# Substitutions in a nanobody against RaiA

The target is the ribosome-associated translation inhibitor RaiA from Saprospirales.

Target sequence: MKVRISSRHFAADQKLKDYIEKKLAKLGKFFDRITNVEVNLALENSGQVRDKVVEIRVNVPGKLIVHKDVAKKFEPAFDKSLKGLKVQLKRYKGKKSA

Starting nanobody, numbered sequentially along the chain: QVQLVESGGGLVQTGDSLRLSCAASGRTSSILLMGWFRQAPGKERELVAAIIASSGSTYYADFAKGRFTISRDNAKNMLYLRMSSLKPEDTAVYYCAATSSTGTTTDPEDFDYWGQGTQVTVSS

The predicted pose of the binder on its target:
Amino acid sequence: MKVRISSRHFAADQKLKDYIEKKLAKLGKFFDRITNVEVNLALENSGQVRDKVVEIRVNVPGKLIVHKDVAKKFEPAFDKSLKGLKVQLKRYKGKKSA
Amino acid sequence: QVQLVESGGGLVQTGDSLRLSCAASGRTSSILLMGWFRQAPGKERELVAAIIASSGSTYYADFAKGRFTISRDNAKNMLYLRMSSLKPEDTAVYYCAATSSTGTTTDPEDFDYWGQGTQVTVSS
């Protein structure tokens, strides 16, 4: 499983990257068909408090899975996207075993 | 709600190039994923390529890699598919598709909006 974390128009700190990498390593242990994971981090323009945007792209054989979530902090946005991603990964496994 | 209109299809010869266009209108700011699908007679609709609206990252079916290029002009709300080295087996109706769901896949049933399709016919 190859993992890439990128940030748009800002530098993500190492603590955030470590948080994401740890969670994705655990995901890869449960879903061994994942080939690539890309996490894009961005800040939304406008407003007094900028929203944190997390987009997770996952490749499995024959399919792309994408989740995008927004929160006031990156970790909650990532956790929300990860939760939705797990649902899609379970559906992918169910289709293969049916 | 999003409306999609394809154009650029036609009859071409083996080895030719062709660019398909898809004009998007409506609530296009909510689109997460756009893609091109194709359907030959008697066959199921299959993914050609997809592009993530926010990042511009692309995904290609194996048959499209190296021959087809998906791109998007966000300012004009246009999606393109440049097809090169066309073969008779590329003959199909090509559909533009989009979804605004916050979580999705490239399965055709996960796309909310579809264009009417444009015919591409590649002669030998």

All structures and changes in binding described here are computed predictions, not measurements.

## Step 1: positions 32, 54, 102 and 106

The nanobody takes proline in place of Leu32, histidine in place of Ser54, valine in place of Thr102 and arginine in place of Thr106. Leu32 in CDR1 rests against target Val66 and Lys68, and Ser54 in CDR2 hydrogen-bonds to target Glu55. In CDR3, Thr102 and Thr106 pair their backbones with target strand residues Lys68 and Leu64, respectively.

The modelled interaction gets much weaker. No reliable pose emerges, so no single substitution can be blamed.

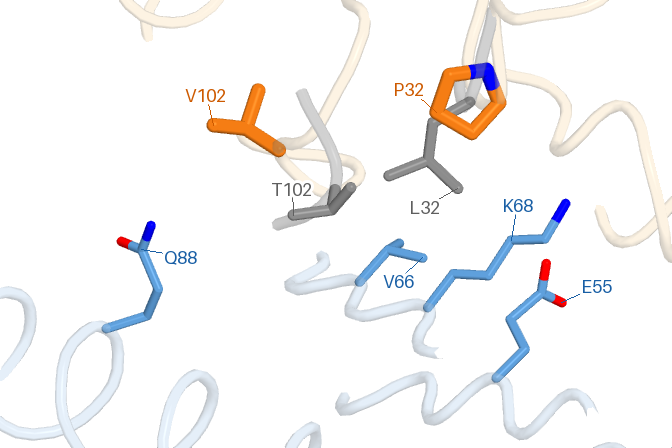
Val102 and Pro32 overlaid on the earlier pose by target Val66 and Lys68, with old side chains gray, new ones orange and target residues blue. Each close-up shows one of several predicted models, with close polar atoms joined by dashes; a bond that most other predictions lack is treated as absent in the text.

## Step 2: positions 54, 57, 59 and 109

Leucine replaces Ser54, lysine Ser57, glutamine Tyr59 and tryptophan Glu109. The serines hydrogen-bond to target Glu55 and Arg57, Tyr59 lies against target Lys63 and Leu64, and Glu109 forms a salt bridge with target Lys95.

The result is a far weaker modelled interaction, with no dependable placement. Lost polar contacts and a lysine beside the target's arginine may both contribute.

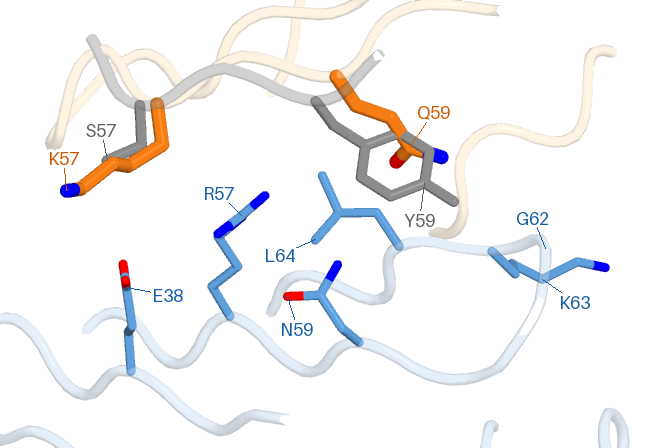
Gln59 and Lys57 with target Arg57, Lys63 and Leu64.

## Step 3: positions 52, 59, 102 and 104

This step puts tryptophan in place of Ile52, arginine in place of Tyr59, valine in place of Thr102 and proline in place of Thr104. Ile52 touches target Arg57 and Val66, and Tyr59 covers target Lys63 and Leu64. The threonines pair with the target backbone at Lys68 and Val66.

Again the modelled interaction weakens greatly, and the pose is uncertain. Proline lacks an amide hydrogen and could disrupt strand pairing, though it is only one suspect.

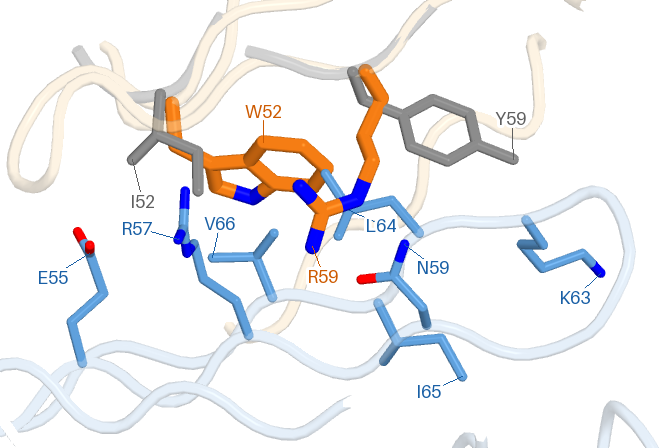
Arg59 and Trp52 overlaid on the earlier pose by target Arg57, Lys63 and Val66.

## Step 4: position 105

Aspartate goes in place of CDR3's Thr105, which sits against target Lys63, Ile65 and the helix residue Gln88.

The modelled interaction gets weaker, and the starting design remains the running best. Asp105 gains salt bridges to target Lys63 and Arg91 but loses touch with Gln88. Perhaps the ion pairs fail to repay the cost of stripping water from a carboxylate.

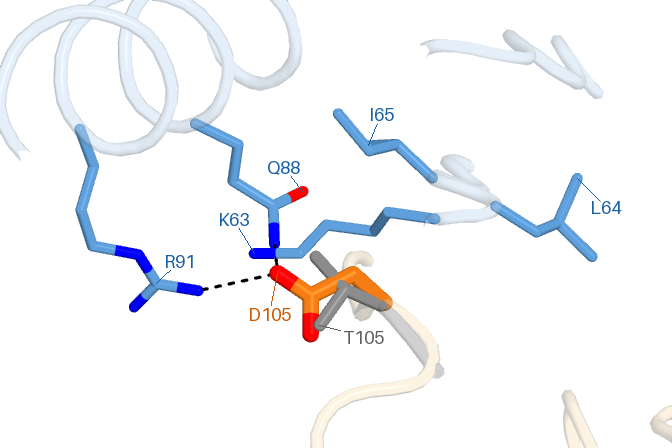
Asp105 with target Lys63, Ile65, Gln88 and Arg91.

## Step 5: positions 53 and 104

Proline replaces Ala53, which has no lasting target contact, and alanine replaces Thr104, whose backbone pairs with target Val66.

The modelled interaction gets stronger, and both substitutions enter the running best. Ala104 keeps the pairing, Pro53 stays clear of the target, and nanobody Leu33 now meets target Val66. Proline may stiffen CDR2, or alanine may fit more easily against the strand; this step cannot separate them.

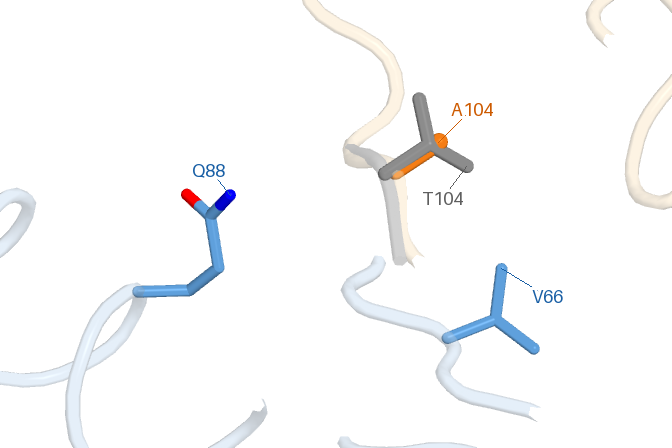
Ala104 with target Val66 and Gln88.

## Step 6: positions 55, 102, 105 and 110

Threonine goes in place of Ser55, arginine in place of Thr102, aspartate in place of Thr105 and alanine in place of Asp110. Ser55 now only grazes target Asn40 and Glu55. Thr102 pairs with target Lys68, Thr105 touches target Lys63 and Ile65, and Asp110 makes no consistent contact.

A stronger modelled interaction carries all four into the running best. Thr55 settles against target Asn40, while Arg102 and Asp105 form salt bridges with target Asp69 and Lys63. Tyr59 gains a hydrogen bond to the backbone of target Gly62, and the Ala104 backbone reaches target Gln88, although Leu33 loosens from Val66. Asp105 was unfavorable alone in step 4, so either its setting matters or the other substitutions outweigh it.

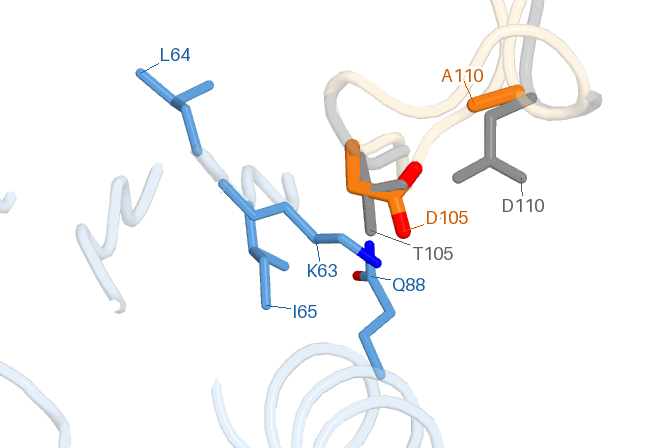
Asp105 and Ala110 with target Lys63, Ile65 and Gln88.

## Step 7: position 104

Leucine takes the place of Ala104, whose backbone hydrogen-bonds to target Val66 and Gln88.

This makes the modelled interaction much weaker and leaves no convincing pose. Threonine and alanine both fit here, so leucine is probably too bulky for the space between the target's strand and helix.

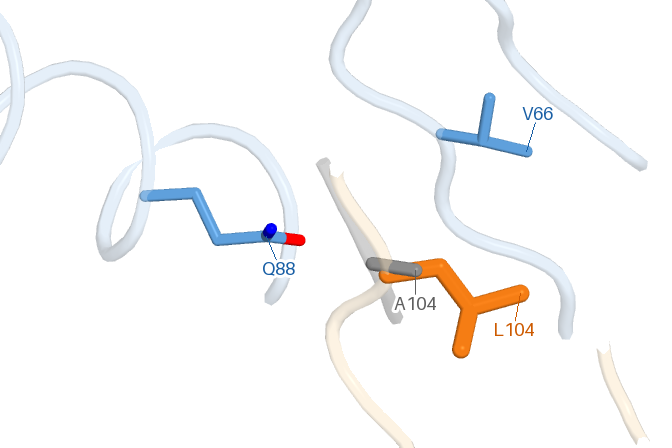
Leu104 with target Val66 and Gln88.

## Step 8: position 57

The substitution is tyrosine in place of Ser57, which at this point hydrogen-bonds to target Glu38 and leans on target Arg57.

The modelled interaction strengthens, and Tyr57 joins the running best. It hydrogen-bonds to target Arg57 and Asn59 and lies against target Arg57 and Leu64. A broad ring with a polar tip seems to suit this mixed surface, outweighing the loss of the Glu38 bond and of one from the nanobody's Thr58 backbone to target Arg57.

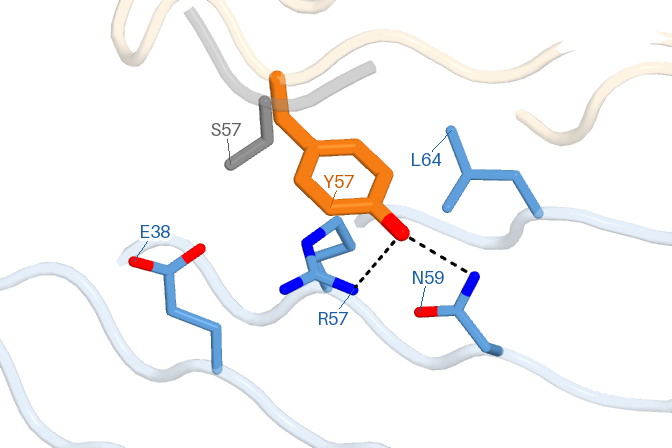
Tyr57 with target Glu38, Arg57, Asn59 and Leu64.

## Step 9: positions 57 and 103

Glycine replaces Tyr57, the ring over target Arg57 and Leu64. Phenylalanine replaces Gly103, which only brushes target Val66, His67 and Gln88.

The modelled interaction comes out far weaker. Phe103 does lie against target His67 and Gln88, but Gly57 scarcely reaches the target, and the bonds from Ala104 to target Gln88 and from Asp107 to target Lys95 disappear. Removing the tyrosine probably hurts, and the new ring may also displace CDR3.

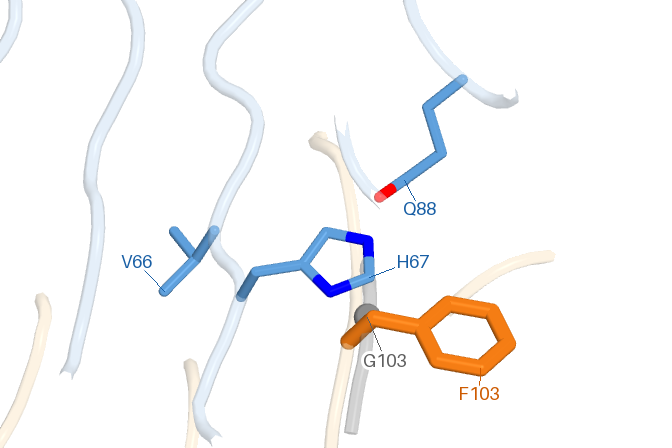
Phe103 with target Val66, His67 and Gln88.

## Step 10: position 105

Methionine goes in place of Asp105, which touches target Ile65 and forms a salt bridge with target Lys63.

The modelled interaction weakens sharply, with no trustworthy pose. Lost charge is unlikely to be the whole reason, since neutral threonine is tolerated. The site seems to prefer a short polar side chain.

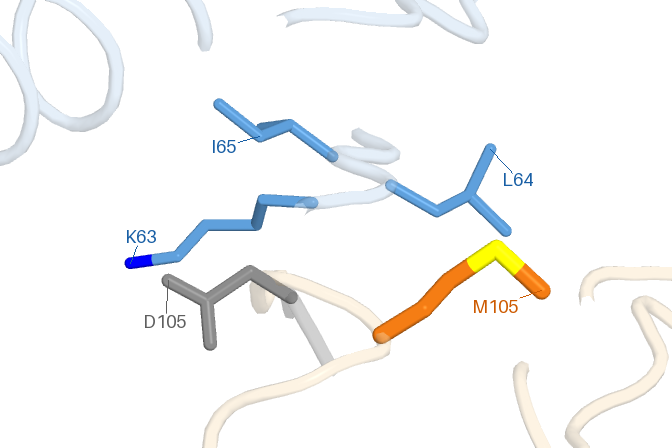
Met105 overlaid on the earlier pose by target Lys63, Leu64 and Ile65.

## Step 11: positions 33, 57, 59 and 107

Asparagine replaces Leu33, tryptophan Tyr57, valine Tyr59 and lysine Asp107. Leu33 skims target Leu64 and Val66, both tyrosines rest on target Leu64 and make hydrogen bonds nearby, and Asp107 bridges target Lys63 and Lys95.

A much weaker modelled interaction follows, without a settled pose. Placing lysine between target lysines should be repulsive, but both tyrosine hydroxyls vanish too.

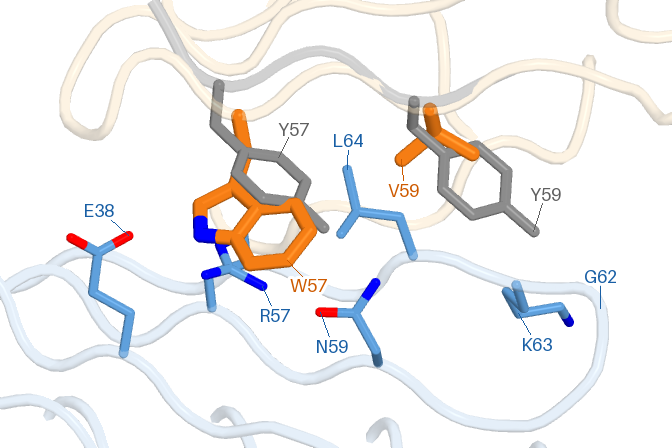
Trp57 and Val59 overlaid on the earlier pose by target Arg57, Lys63 and Leu64.

## Step 12: positions 52 and 104

Leucine goes in place of Ile52, which contacts target Arg57, Leu64 and Val66. Serine goes in place of Ala104, whose backbone bonds to target Val66 and Gln88.

The modelled interaction is essentially unchanged, and the running best stays. Ser104 keeps those bonds, consistent with room for a small residue. Leu52 loses target Leu64 and Asp105 loses its salt bridge, perhaps offset by new packing of Leu32 on target Lys68 and Arg102 on target Asp69.

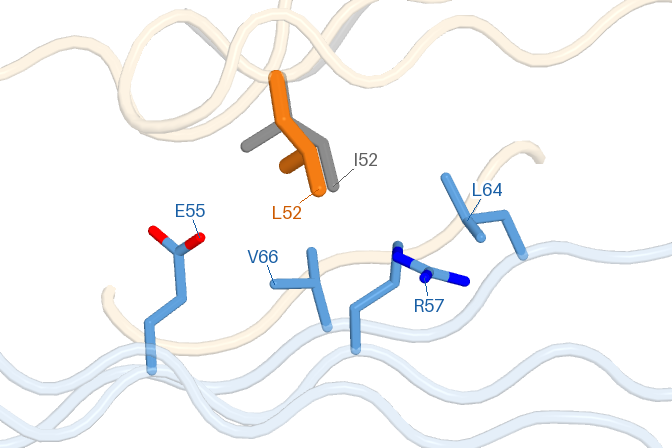
Leu52 with target Arg57, Leu64 and Val66.

## Step 13: positions 33, 52, 57 and 106

Prolines replace Leu33 and Tyr57, valine replaces Ile52, and alanine replaces Thr106. All four original residues touch target Leu64, Leu33 only lightly, and Thr106 also hydrogen-bonds to its backbone.

The modelled interaction is greatly weakened, and the nanobody cannot be placed reliably. Less coverage of Leu64 and backbone strain from the prolines are both plausible causes.

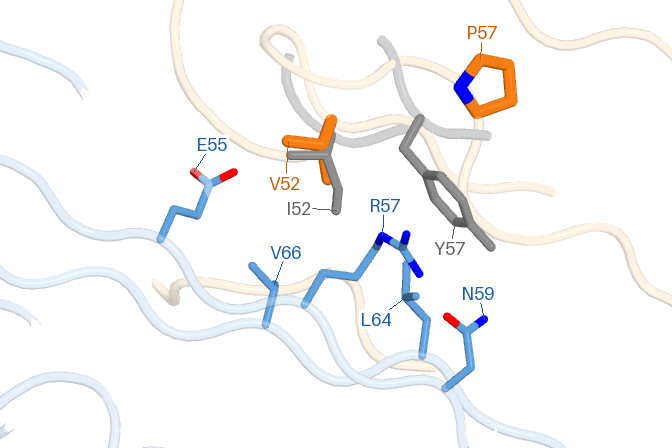
Val52 and Pro57 overlaid on the earlier pose by target Arg57, Leu64 and Val66.

## Step 14: position 57

Glutamate takes the place of Tyr57, which contacts target Arg57, Asn59 and Leu64.

The modelled interaction gets weaker. Glu57 forms salt bridges with target Arg4 and Arg57, but sits close to the like charge of target Glu38 and gives up Asn59 and Leu64. The ring's coverage appears to be worth more than these ion pairs.

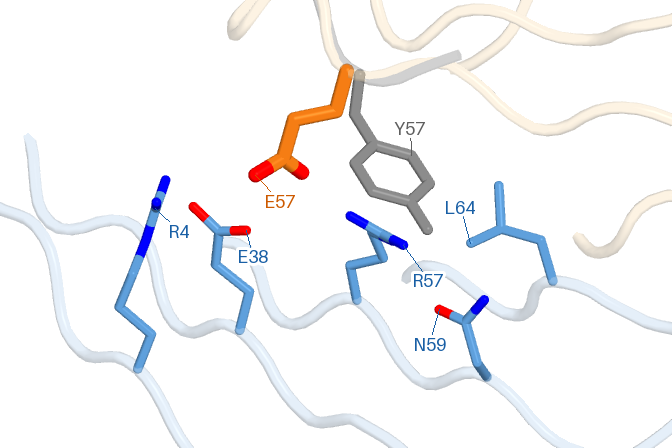
Glu57 with target Arg4, Glu38, Arg57 and Leu64.

## Step 15: positions 59 and 105

Lysine replaces Tyr59, which hydrogen-bonds to the backbone of target Gly62 and Lys63. Leucine replaces Asp105, the salt-bridge partner of that same lysine.

With this pair the modelled interaction is far weaker and the pose unresolved. Leu105 echoes the hydrophobic substitution of step 10, and Lys59 may also repel target Lys63.

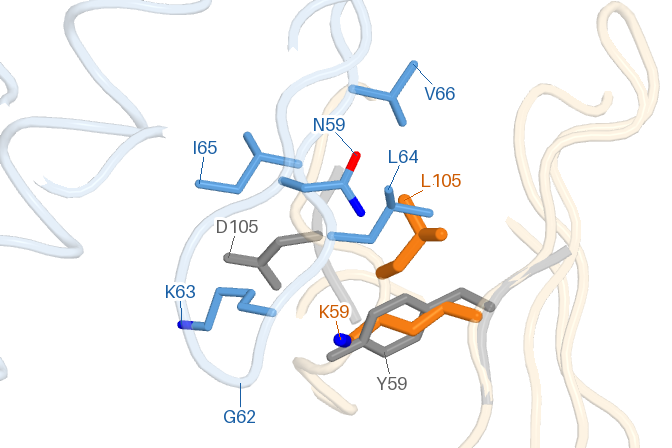
Leu105 and Lys59 overlaid on the earlier pose by target Gly62, Lys63 and Ile65.

## Step 16: positions 55, 57, 105 and 112

Serines go in place of Thr55, Tyr57 and Asp112, and threonine in place of Asp105. Thr55 touches target Asn40, Tyr57 covers target Arg57 and Leu64, and Asp105 pairs with target Lys63. Asp112 has no regular contact.

The modelled interaction weakens. Ser55 makes only glancing contact, Ser57 holds just target Arg57, and Thr105 packs without a salt bridge. Contacts from Ile52, Tyr59 and Ala104 to target Leu64, Gly62 and Gln88 also go. Given step 8, losing the tyrosine probably explains part of the decline.

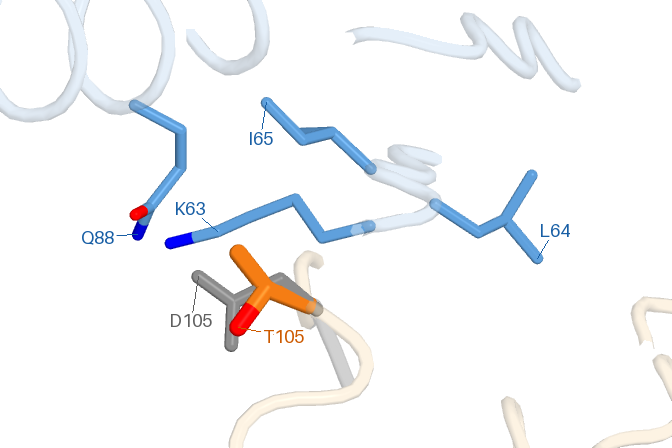
Thr105 with target Lys63, Ile65 and Gln88.

## Step 17: positions 32, 57, 102 and 104

Valine replaces Leu32, leucine Tyr57, threonine Arg102 and aspartate Ala104. Leu32 and Ala104 contact target Val66, Tyr57 bonds to target Arg57 and Asn59, and Arg102 forms a salt bridge with target Asp69.

The modelled interaction becomes much weaker, with no credible pose. A carboxylate at the apparently cramped position 104 could be costly, but so could the lost polar contacts.

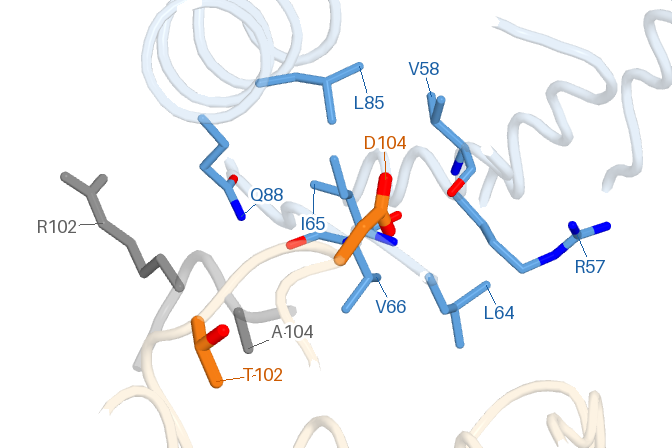
Thr102 and Asp104 overlaid on the earlier pose by target Val66, Leu85 and Gln88.

## What the predictions favor

The best design overall comes from step 8 and carries Pro53, Thr55, Tyr57, Arg102, Ala104, Asp105 and Ala110. Its modelled interaction is much stronger than that of the starting nanobody, and its interface is predicted with confidence.

Final sequence: QVQLVESGGGLVQTGDSLRLSCAASGRTSSILLMGWFRQAPGKERELVAAIIPSTGYTYYADFAKGRFTISRDNAKNMLYLRMSSLKPEDTAVYYCAATSSRGADTDPEAFDYWGQGTQVTVSS

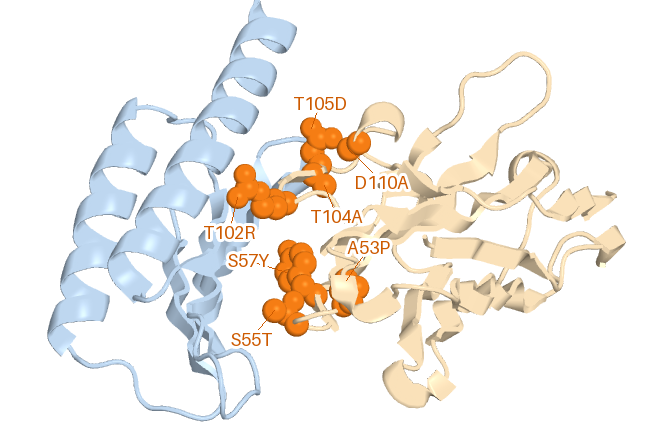
The final complex, with the target pale blue, the nanobody pale orange and side chains that differ from the start as orange spheres.

The predictions favor a CDR3 whose backbone at positions 102, 104 and 106 pairs with target Lys68, Val66 and Leu64. Position 104 suits a small residue such as alanine or serine, and 105 a short polar one. The best design also matches the target's charges, with Arg102 facing Asp69 and with Asp105 and Asp107 facing Lys63, the latter reaching Lys95 as well. None of these salt bridges is shown to help on its own.

Beside that strand, nanobody Leu32 and an aliphatic residue at 52 cover target Val66, while Thr55 and Ser54 meet target Asn40 and Glu55. Tyrosine at 57 is the clearest single gain, combining packing with hydrogen bonds. Tyr59 and Thr106 look worth keeping, although they are only ever replaced alongside other residues.

The predictions argue against bulk at 104, large hydrophobic residues at 105 and trading the ring at 57 for an acid. More tentatively, they discourage positive charge near target Lys63 and proline in the paired stretch of CDR3.